# A nanobody interface on a PepSY domain

The starting design was a 119-residue nanobody (VHH) modelled against a PepSY domain-containing protein. Its framework and CDR1 lay against a target helix, while CDR3 reached across to a neighbouring loop and strand.

Target sequence: MKLTPLLLLIPLLSGAALADPQCTQADKSKWMSEADAQQQIKAMGYDIKKFKVTKTNCYEIYGWDKEKRKVEIYFDPTDLKKVKEEIDE

Starting nanobody: DVQLVESGGGLVQAGGSLRLSCAASGFTVSSYPMYWGRQAPGKGREWVSGISSNNGDAAYASSVKGRFTISRDNAKNTLYLQMNNLKPEDTALYYCAKLPDTVGGRNYWGQGTQVTVSS

Residues are numbered sequentially along each chain, not by an antibody scheme. Every structure and binding verdict here came from computation rather than experiment.

Binder Trp47 rested on target Met32, Asp36, Gln39 and Gln40, and hydrogen-bonded to Gln40. Binder Pro33, Tyr35, Ala59 and Leu99 also met the helix, and Ser53 bonded to target Lys66. Further along CDR3, Asp101, Val103, Gly104 and Asn107 engaged the target stretch from Asp79 to Glu85.

Each mutant was built from the best design so far, the incumbent, and compared with it. All substitutions were in the binder.

## The helix face and its margins

Ala59Gly/Pro100Ser rendered the binder more potent in predicted binding. In CDR2, Ala59 had rested on target Gln39, which glycine only grazed. Position 100 in CDR3 had no lasting target contact as either residue. Binder Val103 gained target Lys82, while Leu99 lost target Leu80 and Asn107 lost some contact with target Asp79. These contacts did not readily explain the gain, though both substitutions may have let the backbone settle differently. This mutant became the incumbent.

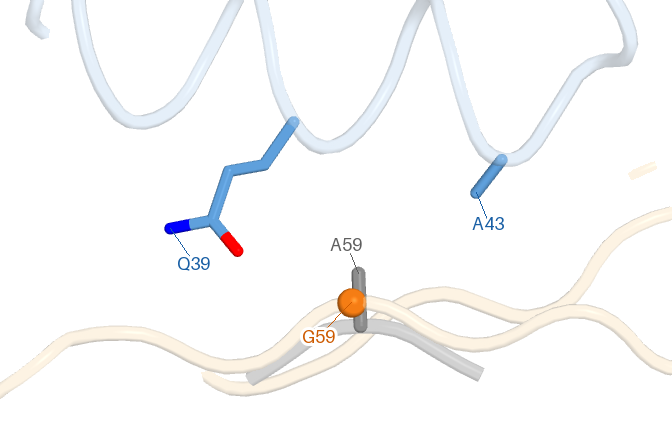
Ala59Gly is shown near target Gln39 and Ala43, with the old side chain gray, the new residue orange and the target's residues blue. Only one of the repeated predictions is pictured each time, with dashes for its possible hydrogen bonds; only those that persist from model to model count as bonds in the text.

For Asn54Ile/Val103Ile, predicted affinity showed no real departure from the incumbent, which stayed in place. In CDR2, Asn54 had only brushed target Lys66, whereas isoleucine lay against both Gly45 and Lys66. However, binder Ser53 lost its bond to Lys66, and Ile103 kept target Lys82 and Glu85 but let go of Lys84. Gains and losses may have cancelled.

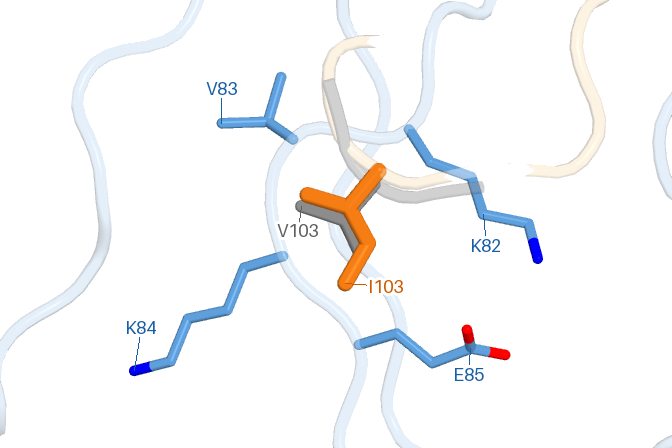
Val103Ile is shown beside target Lys82, Val83, Lys84 and Glu85.

The Leu99Val/Gly105Arg mutant was set against the incumbent, and its modelled binding was inferior. Leu99 had spanned Gln40 and Met44 on the target helix, but the shorter valine reached only Met44. Position 105 stayed at the fringe of target Lys81 as either residue. Lost reach at 99 was thus the likelier cause.

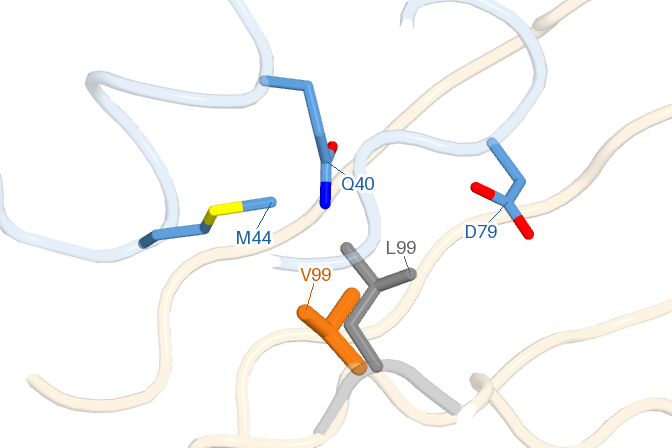
Leu99Val is shown with target Gln40, Met44 and Asp79.

## CDR3 and the target's Asp79 loop

When Ser53Ala/Leu99Ser/Asn107Lys was introduced, the computed verdict for binding was severe impairment. Ser53 had bonded to target Lys66, Leu99 had covered Gln40 and Met44, and Asn107 had bonded to the backbone of target Asp79. The mutant could not be placed reliably, so its contacts were unknown. Removing a hydroxyl, a hydrophobic side chain and an amide plausibly weakened several anchors at once.

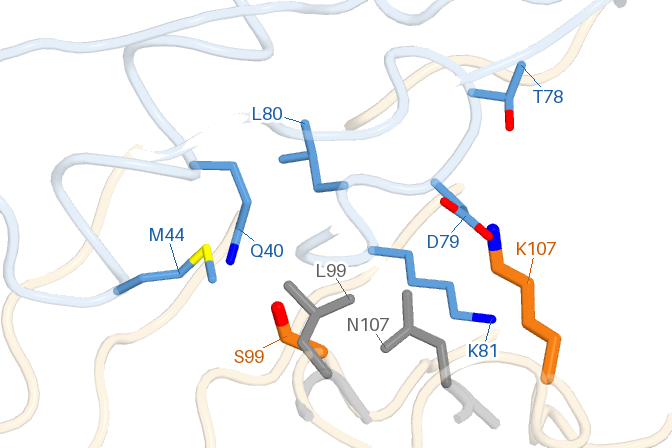
Leu99Ser and Asn107Lys are laid onto the earlier design's pose, near target Gln40, Met44 and Thr78 through Lys81.

Asn54Thr/Asn107Asp left the binder far less potent in the prediction. Threonine made fuller contact with target Lys66, but Asp107 lost the bond to the target's Asp79 backbone and only skimmed Lys81. Binder Val103 and Gly104 lost their holds on target Lys82, and Leu99 left Gln40, although Ser52 and Gly105 made new hydrogen bonds. An aspartate side chain cannot donate to a backbone carbonyl, and its charge may have been unwelcome beside Asp79.

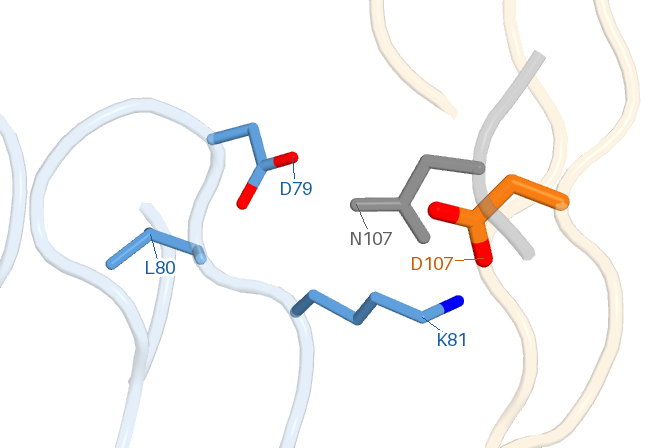
Asn107Asp is shown against target Asp79, Leu80 and Lys81.

## CDR2 at the helix, CDR3 at the strand

For Ser52Val/Val103Ile, predicted affinity declined steeply from the incumbent. Val52 still touched target Ala43 but lacked the backbone-to-backbone hydrogen bond that Ser52 had made there. Ile103 retained valine's contacts with target Lys82, Lys84 and Glu85. Since Val103Ile had already appeared in a neutral mutant, suspicion fell on position 52, where a branched side chain may have hindered close approach to the helix.

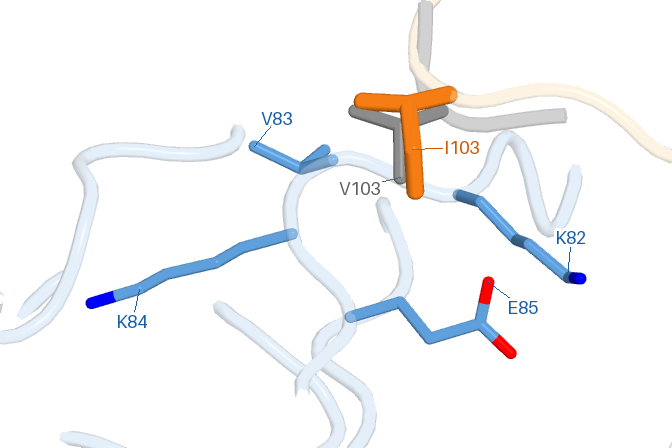
Val103Ile is drawn alongside target Lys82 through Glu85.

Set against the incumbent, Ile51Trp/Thr102Arg/Val103Tyr was far inferior in modelled binding. Ile51 and Thr102 had made only glancing contact with target Ala43 and Lys82, respectively, while Val103 had lain along Lys82, Lys84 and Glu85. No dependable arrangement emerged for the mutant. All the replacements were larger, so crowding was plausible, but none could be singled out.

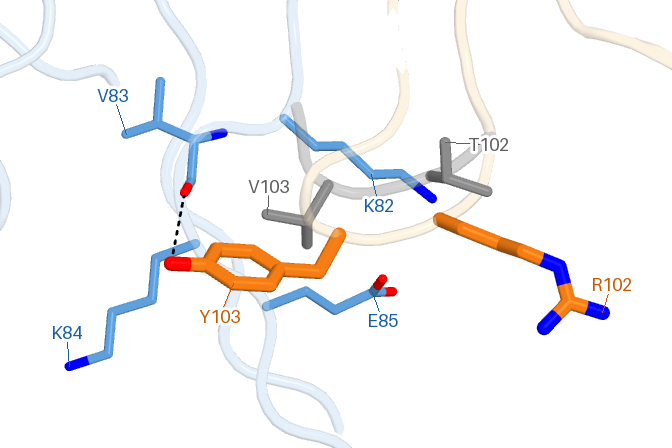
Val103Tyr and Thr102Arg are shown with target Lys82, Val83, Lys84 and Glu85.

## Around target Gln40, Ala43 and Met44

With Pro33Asn/Leu99Ile introduced, the predicted verdict for binding was impairment. In CDR1, Asn33 kept proline's contact with target Met44. Ile99, however, only grazed target Gln40, Met44 and Asp79, where leucine had sat firmly on the first two. Bonds from binder Ser53 to target Lys66 and from the binder's Tyr60 backbone to target Gln39 also disappeared. Like valine, isoleucine branches near the backbone, which may have suited position 99 poorly, though losing the rigid proline could also have mattered.

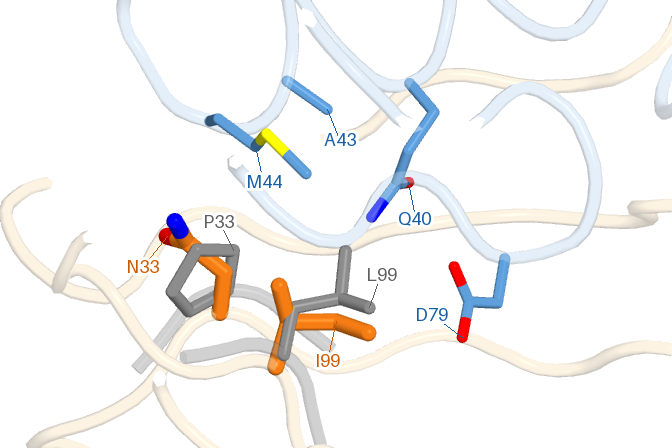
Leu99Ile and Pro33Asn are shown near target Gln40, Ala43, Met44 and Asp79.

Pro33Asp/Asn54Asp/Leu99Asp made the binder much less potent in computed binding. Pro33 and Leu99 had both covered target Met44, and Asn54 had lain at the edge of Lys66. The mutant's position was too uncertain to assign contacts. Burying carboxylates against methionine would carry a desolvation cost, which any attraction between Asp54 and Lys66 presumably failed to repay.

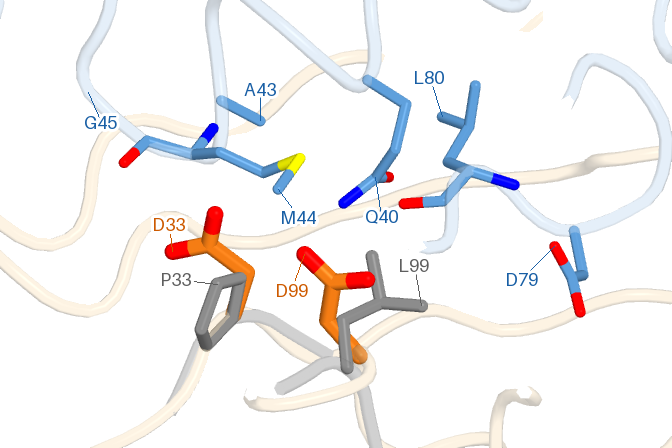
Leu99Asp and Pro33Asp are laid onto the earlier design's pose, among target Gln40, Ala43, Met44, Gly45, Asp79 and Leu80.

For Ser52Phe/Asp57Phe, expected affinity fell far below the incumbent's. Both CDR2 residues had faced target Ala43, Ser52 closely and Asp57 marginally. Modelling gave no trustworthy placement of the mutant. Together with the valine result, this suggested little room at position 52, although Phe57 may have contributed.

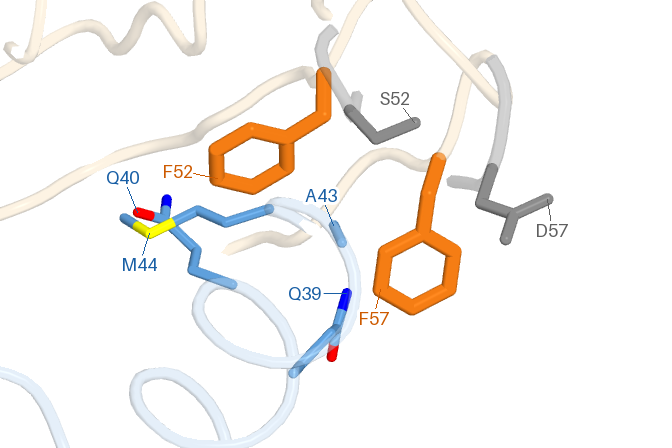
Ser52Phe and Asp57Phe are shown with target Gln39, Gln40, Ala43 and Met44.

The Asn54Ile/Leu99Gln/Val103Ile mutant was compared with the incumbent, and its predicted binding was superior. Gln99 preserved leucine's contact with target Met44 and added hydrogen bonds to Gln40 and to the backbone of Asp79 and Leu80. Ile54 again met target Gly45 and Lys66, while Ile103 held only Glu85. Binder Ser52 lost its backbone bond to target Ala43, and Ser53 its bond to Lys66.

The two isoleucines alone had made no clear difference, so the gain could be traced to Leu99Gln in this background. Glutamine apparently suited a site with mixed chemistry: its methylenes could cover methionine while its amide bridged helix and loop. All three substitutions were carried forward.

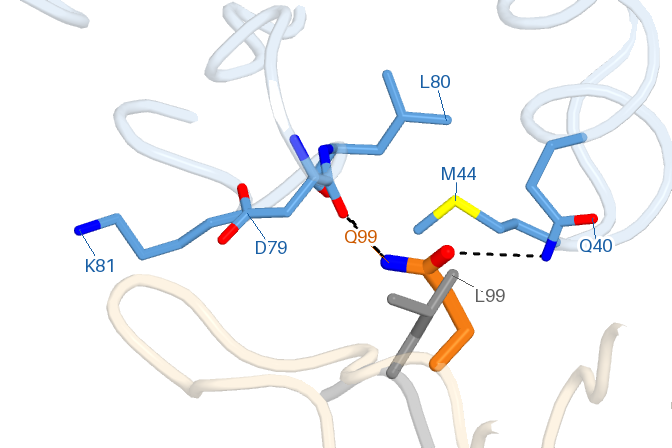
Leu99Gln is shown among target Gln40, Met44, Asp79, Leu80 and Lys81.

When Gly50Leu/Ile54Asp/Gln99Trp was introduced, the modelled verdict for binding was heavy impairment. Gly50 had lain just within reach of target Gln40, Ile54 had covered Gly45 and Lys66, and Gln99 had linked helix and loop. No reliable complex was obtained. Tryptophan probably could not reproduce the amide's bonds, and bulk at 50 or charge at 54 may have added to the cost.

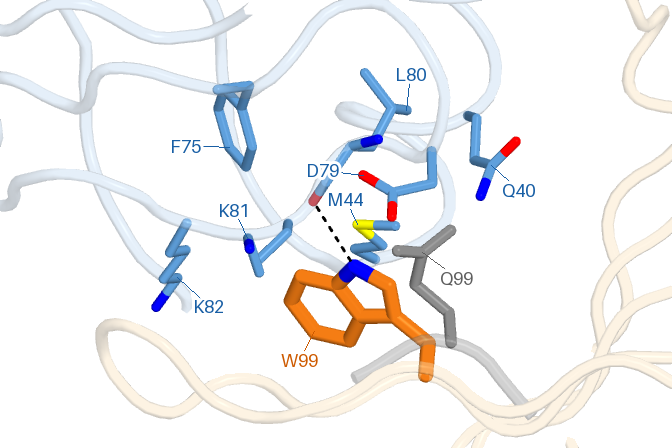
Gln99Trp is shown with target Gln40, Met44, Phe75 and Asp79 through Lys82.

## The Lys82 and Lys66 flanks

Gly104Ala/Arg106Phe rendered the binder less potent in predicted binding. Gly104 had paired its backbone with that of target Lys82, whereas alanine merely brushed Lys81. Phe106 gave up arginine's faint contact with Lys81. Binder Ile103 gained contacts with target Lys81, Lys82 and Val83, apparently without making up the loss. The backbone pairing may have required a conformation that glycine adopts most easily.

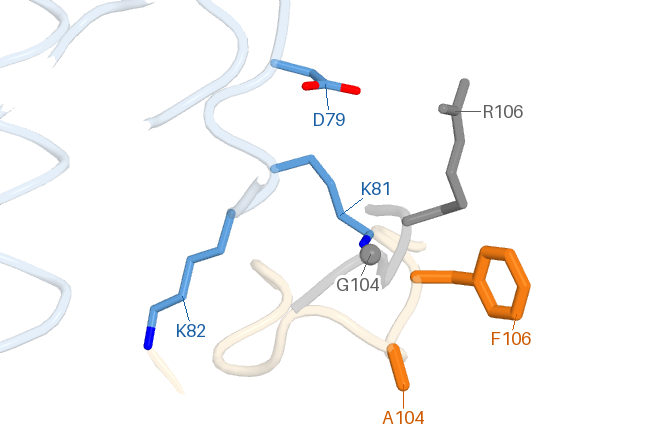
Gly104Ala and Arg106Phe are shown near target Asp79, Lys81 and Lys82.

For Ile54Val/Gly105Arg, predicted affinity improved over the incumbent. Valine kept target Lys66 but released Gly45, and Arg105, like glycine, hardly reached target Lys81. The notable change was at binder Asp101, which gained contact with target Met44, a hydrogen bond to Tyr46 and a salt bridge with Lys82. The benefit may therefore have come indirectly, through a shift in CDR3. Neither substitution was tested alone, and Gly105Arg had earlier accompanied a decline alongside Leu99Val. The pair was kept in the new incumbent.

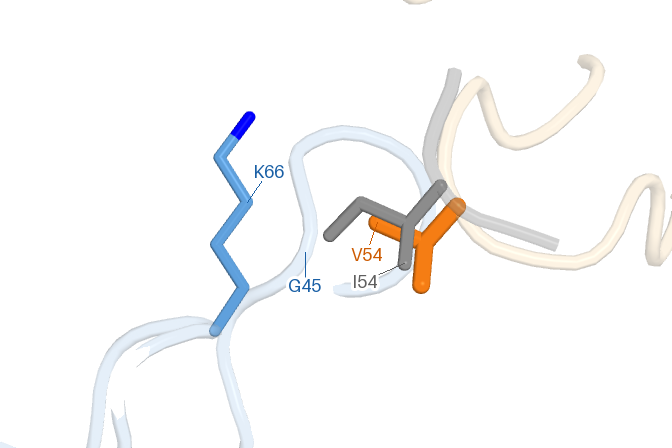
Ile54Val is shown beside target Gly45 and Lys66.

Set against that incumbent, Gln99Tyr/Gly104Asn was far inferior in computed binding. It replaced both the amide that bonded to target Gln40, Asp79 and Leu80 and the glycine that paired with Lys82. The mutant could not be positioned with confidence. An aromatic ring at 99 and a side chain at 104 had each featured in earlier declines, so either could have been responsible.

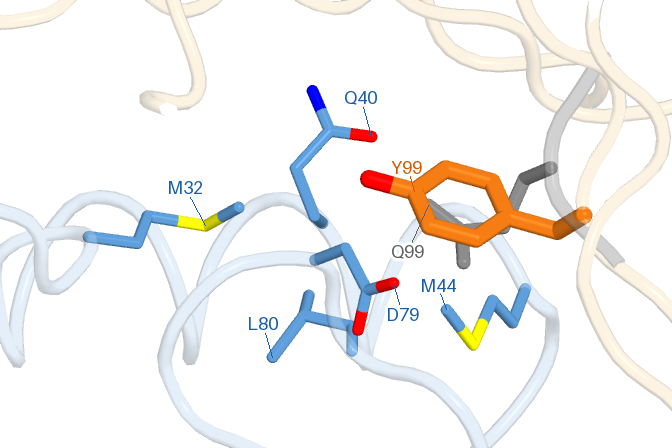
Gln99Tyr is shown with target Met32, Gln40, Met44, Asp79 and Leu80.

With Pro33Asn/Val54Ile introduced, the predicted verdict for binding was severe impairment. Pro33 had rested on target Met44 and Val54 on Lys66, but the mutant's contacts could not be established. Isoleucine at 54 had served in an earlier incumbent, whereas both mutants carrying Asn33 had declined. The likelier cause was thus the loss of proline's rigid, nonpolar ring beside the methionine.

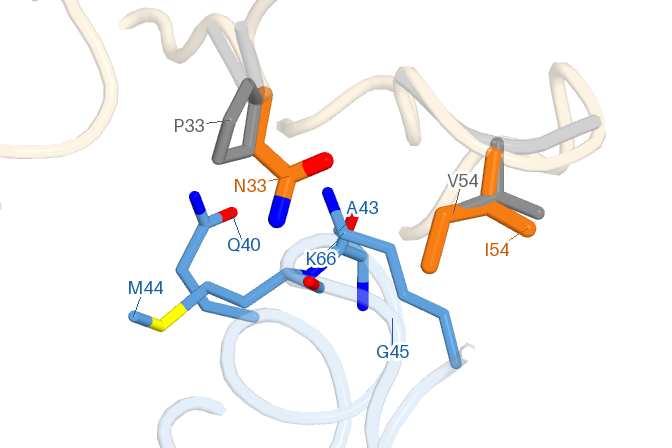
Pro33Asn and Val54Ile are laid onto the earlier design's pose, near target Gln40, Ala43, Met44, Gly45 and Lys66.

## The interface as a whole

The best design overall was Asn54Val/Ala59Gly/Leu99Gln/Pro100Ser/Val103Ile/Gly105Arg. Its predicted binding was far better than that of the start, and its interface was modelled with confidence.

Final nanobody: DVQLVESGGGLVQAGGSLRLSCAASGFTVSSYPMYWGRQAPGKGREWVSGISSVNGDAGYASSVKGRFTISRDNAKNTLYLQMNNLKPEDTALYYCAKQSDTIGRRNYWGQGTQVTVSS

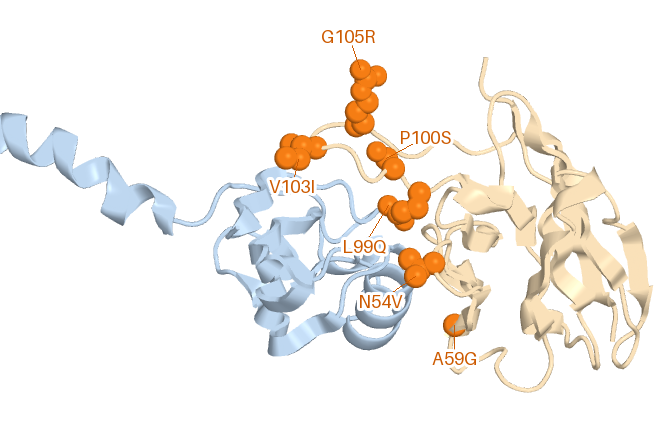
The whole final complex is shown with the target pale blue, the binder pale orange and the side chains that differ from the start as orange spheres.

The predictions favored a binder that held the target helix and the Asp79 to Lys82 loop together. The clearest preference was for glutamine at binder position 99, covering target Met44 while hydrogen-bonding to both regions. Binder Pro33 supplied further nonpolar contact with Met44. Tyr35, Trp47 and the Tyr60 backbone held the helix around target Gln39 and Gln40, though they were never varied.

Along the loop, the favored binder had Asp101 paired with target Lys82, glycine at 104 for backbone pairing, and a neutral amide at 107 for the target's Asp79 backbone. It kept a small serine at 52 against target Ala43, and valine or isoleucine was accommodated at 54 and 103. Gly59, Ser100 and Arg105 came with gains despite little direct contact, and their individual roles remained unresolved.

The features to avoid were inferred from combined substitutions and were therefore less certain. The predictions disfavored short, β-branched, acidic or aromatic residues at 99, polar replacements for Pro33, added bulk at 50 to 52, a side chain at 104, and either charge at 107.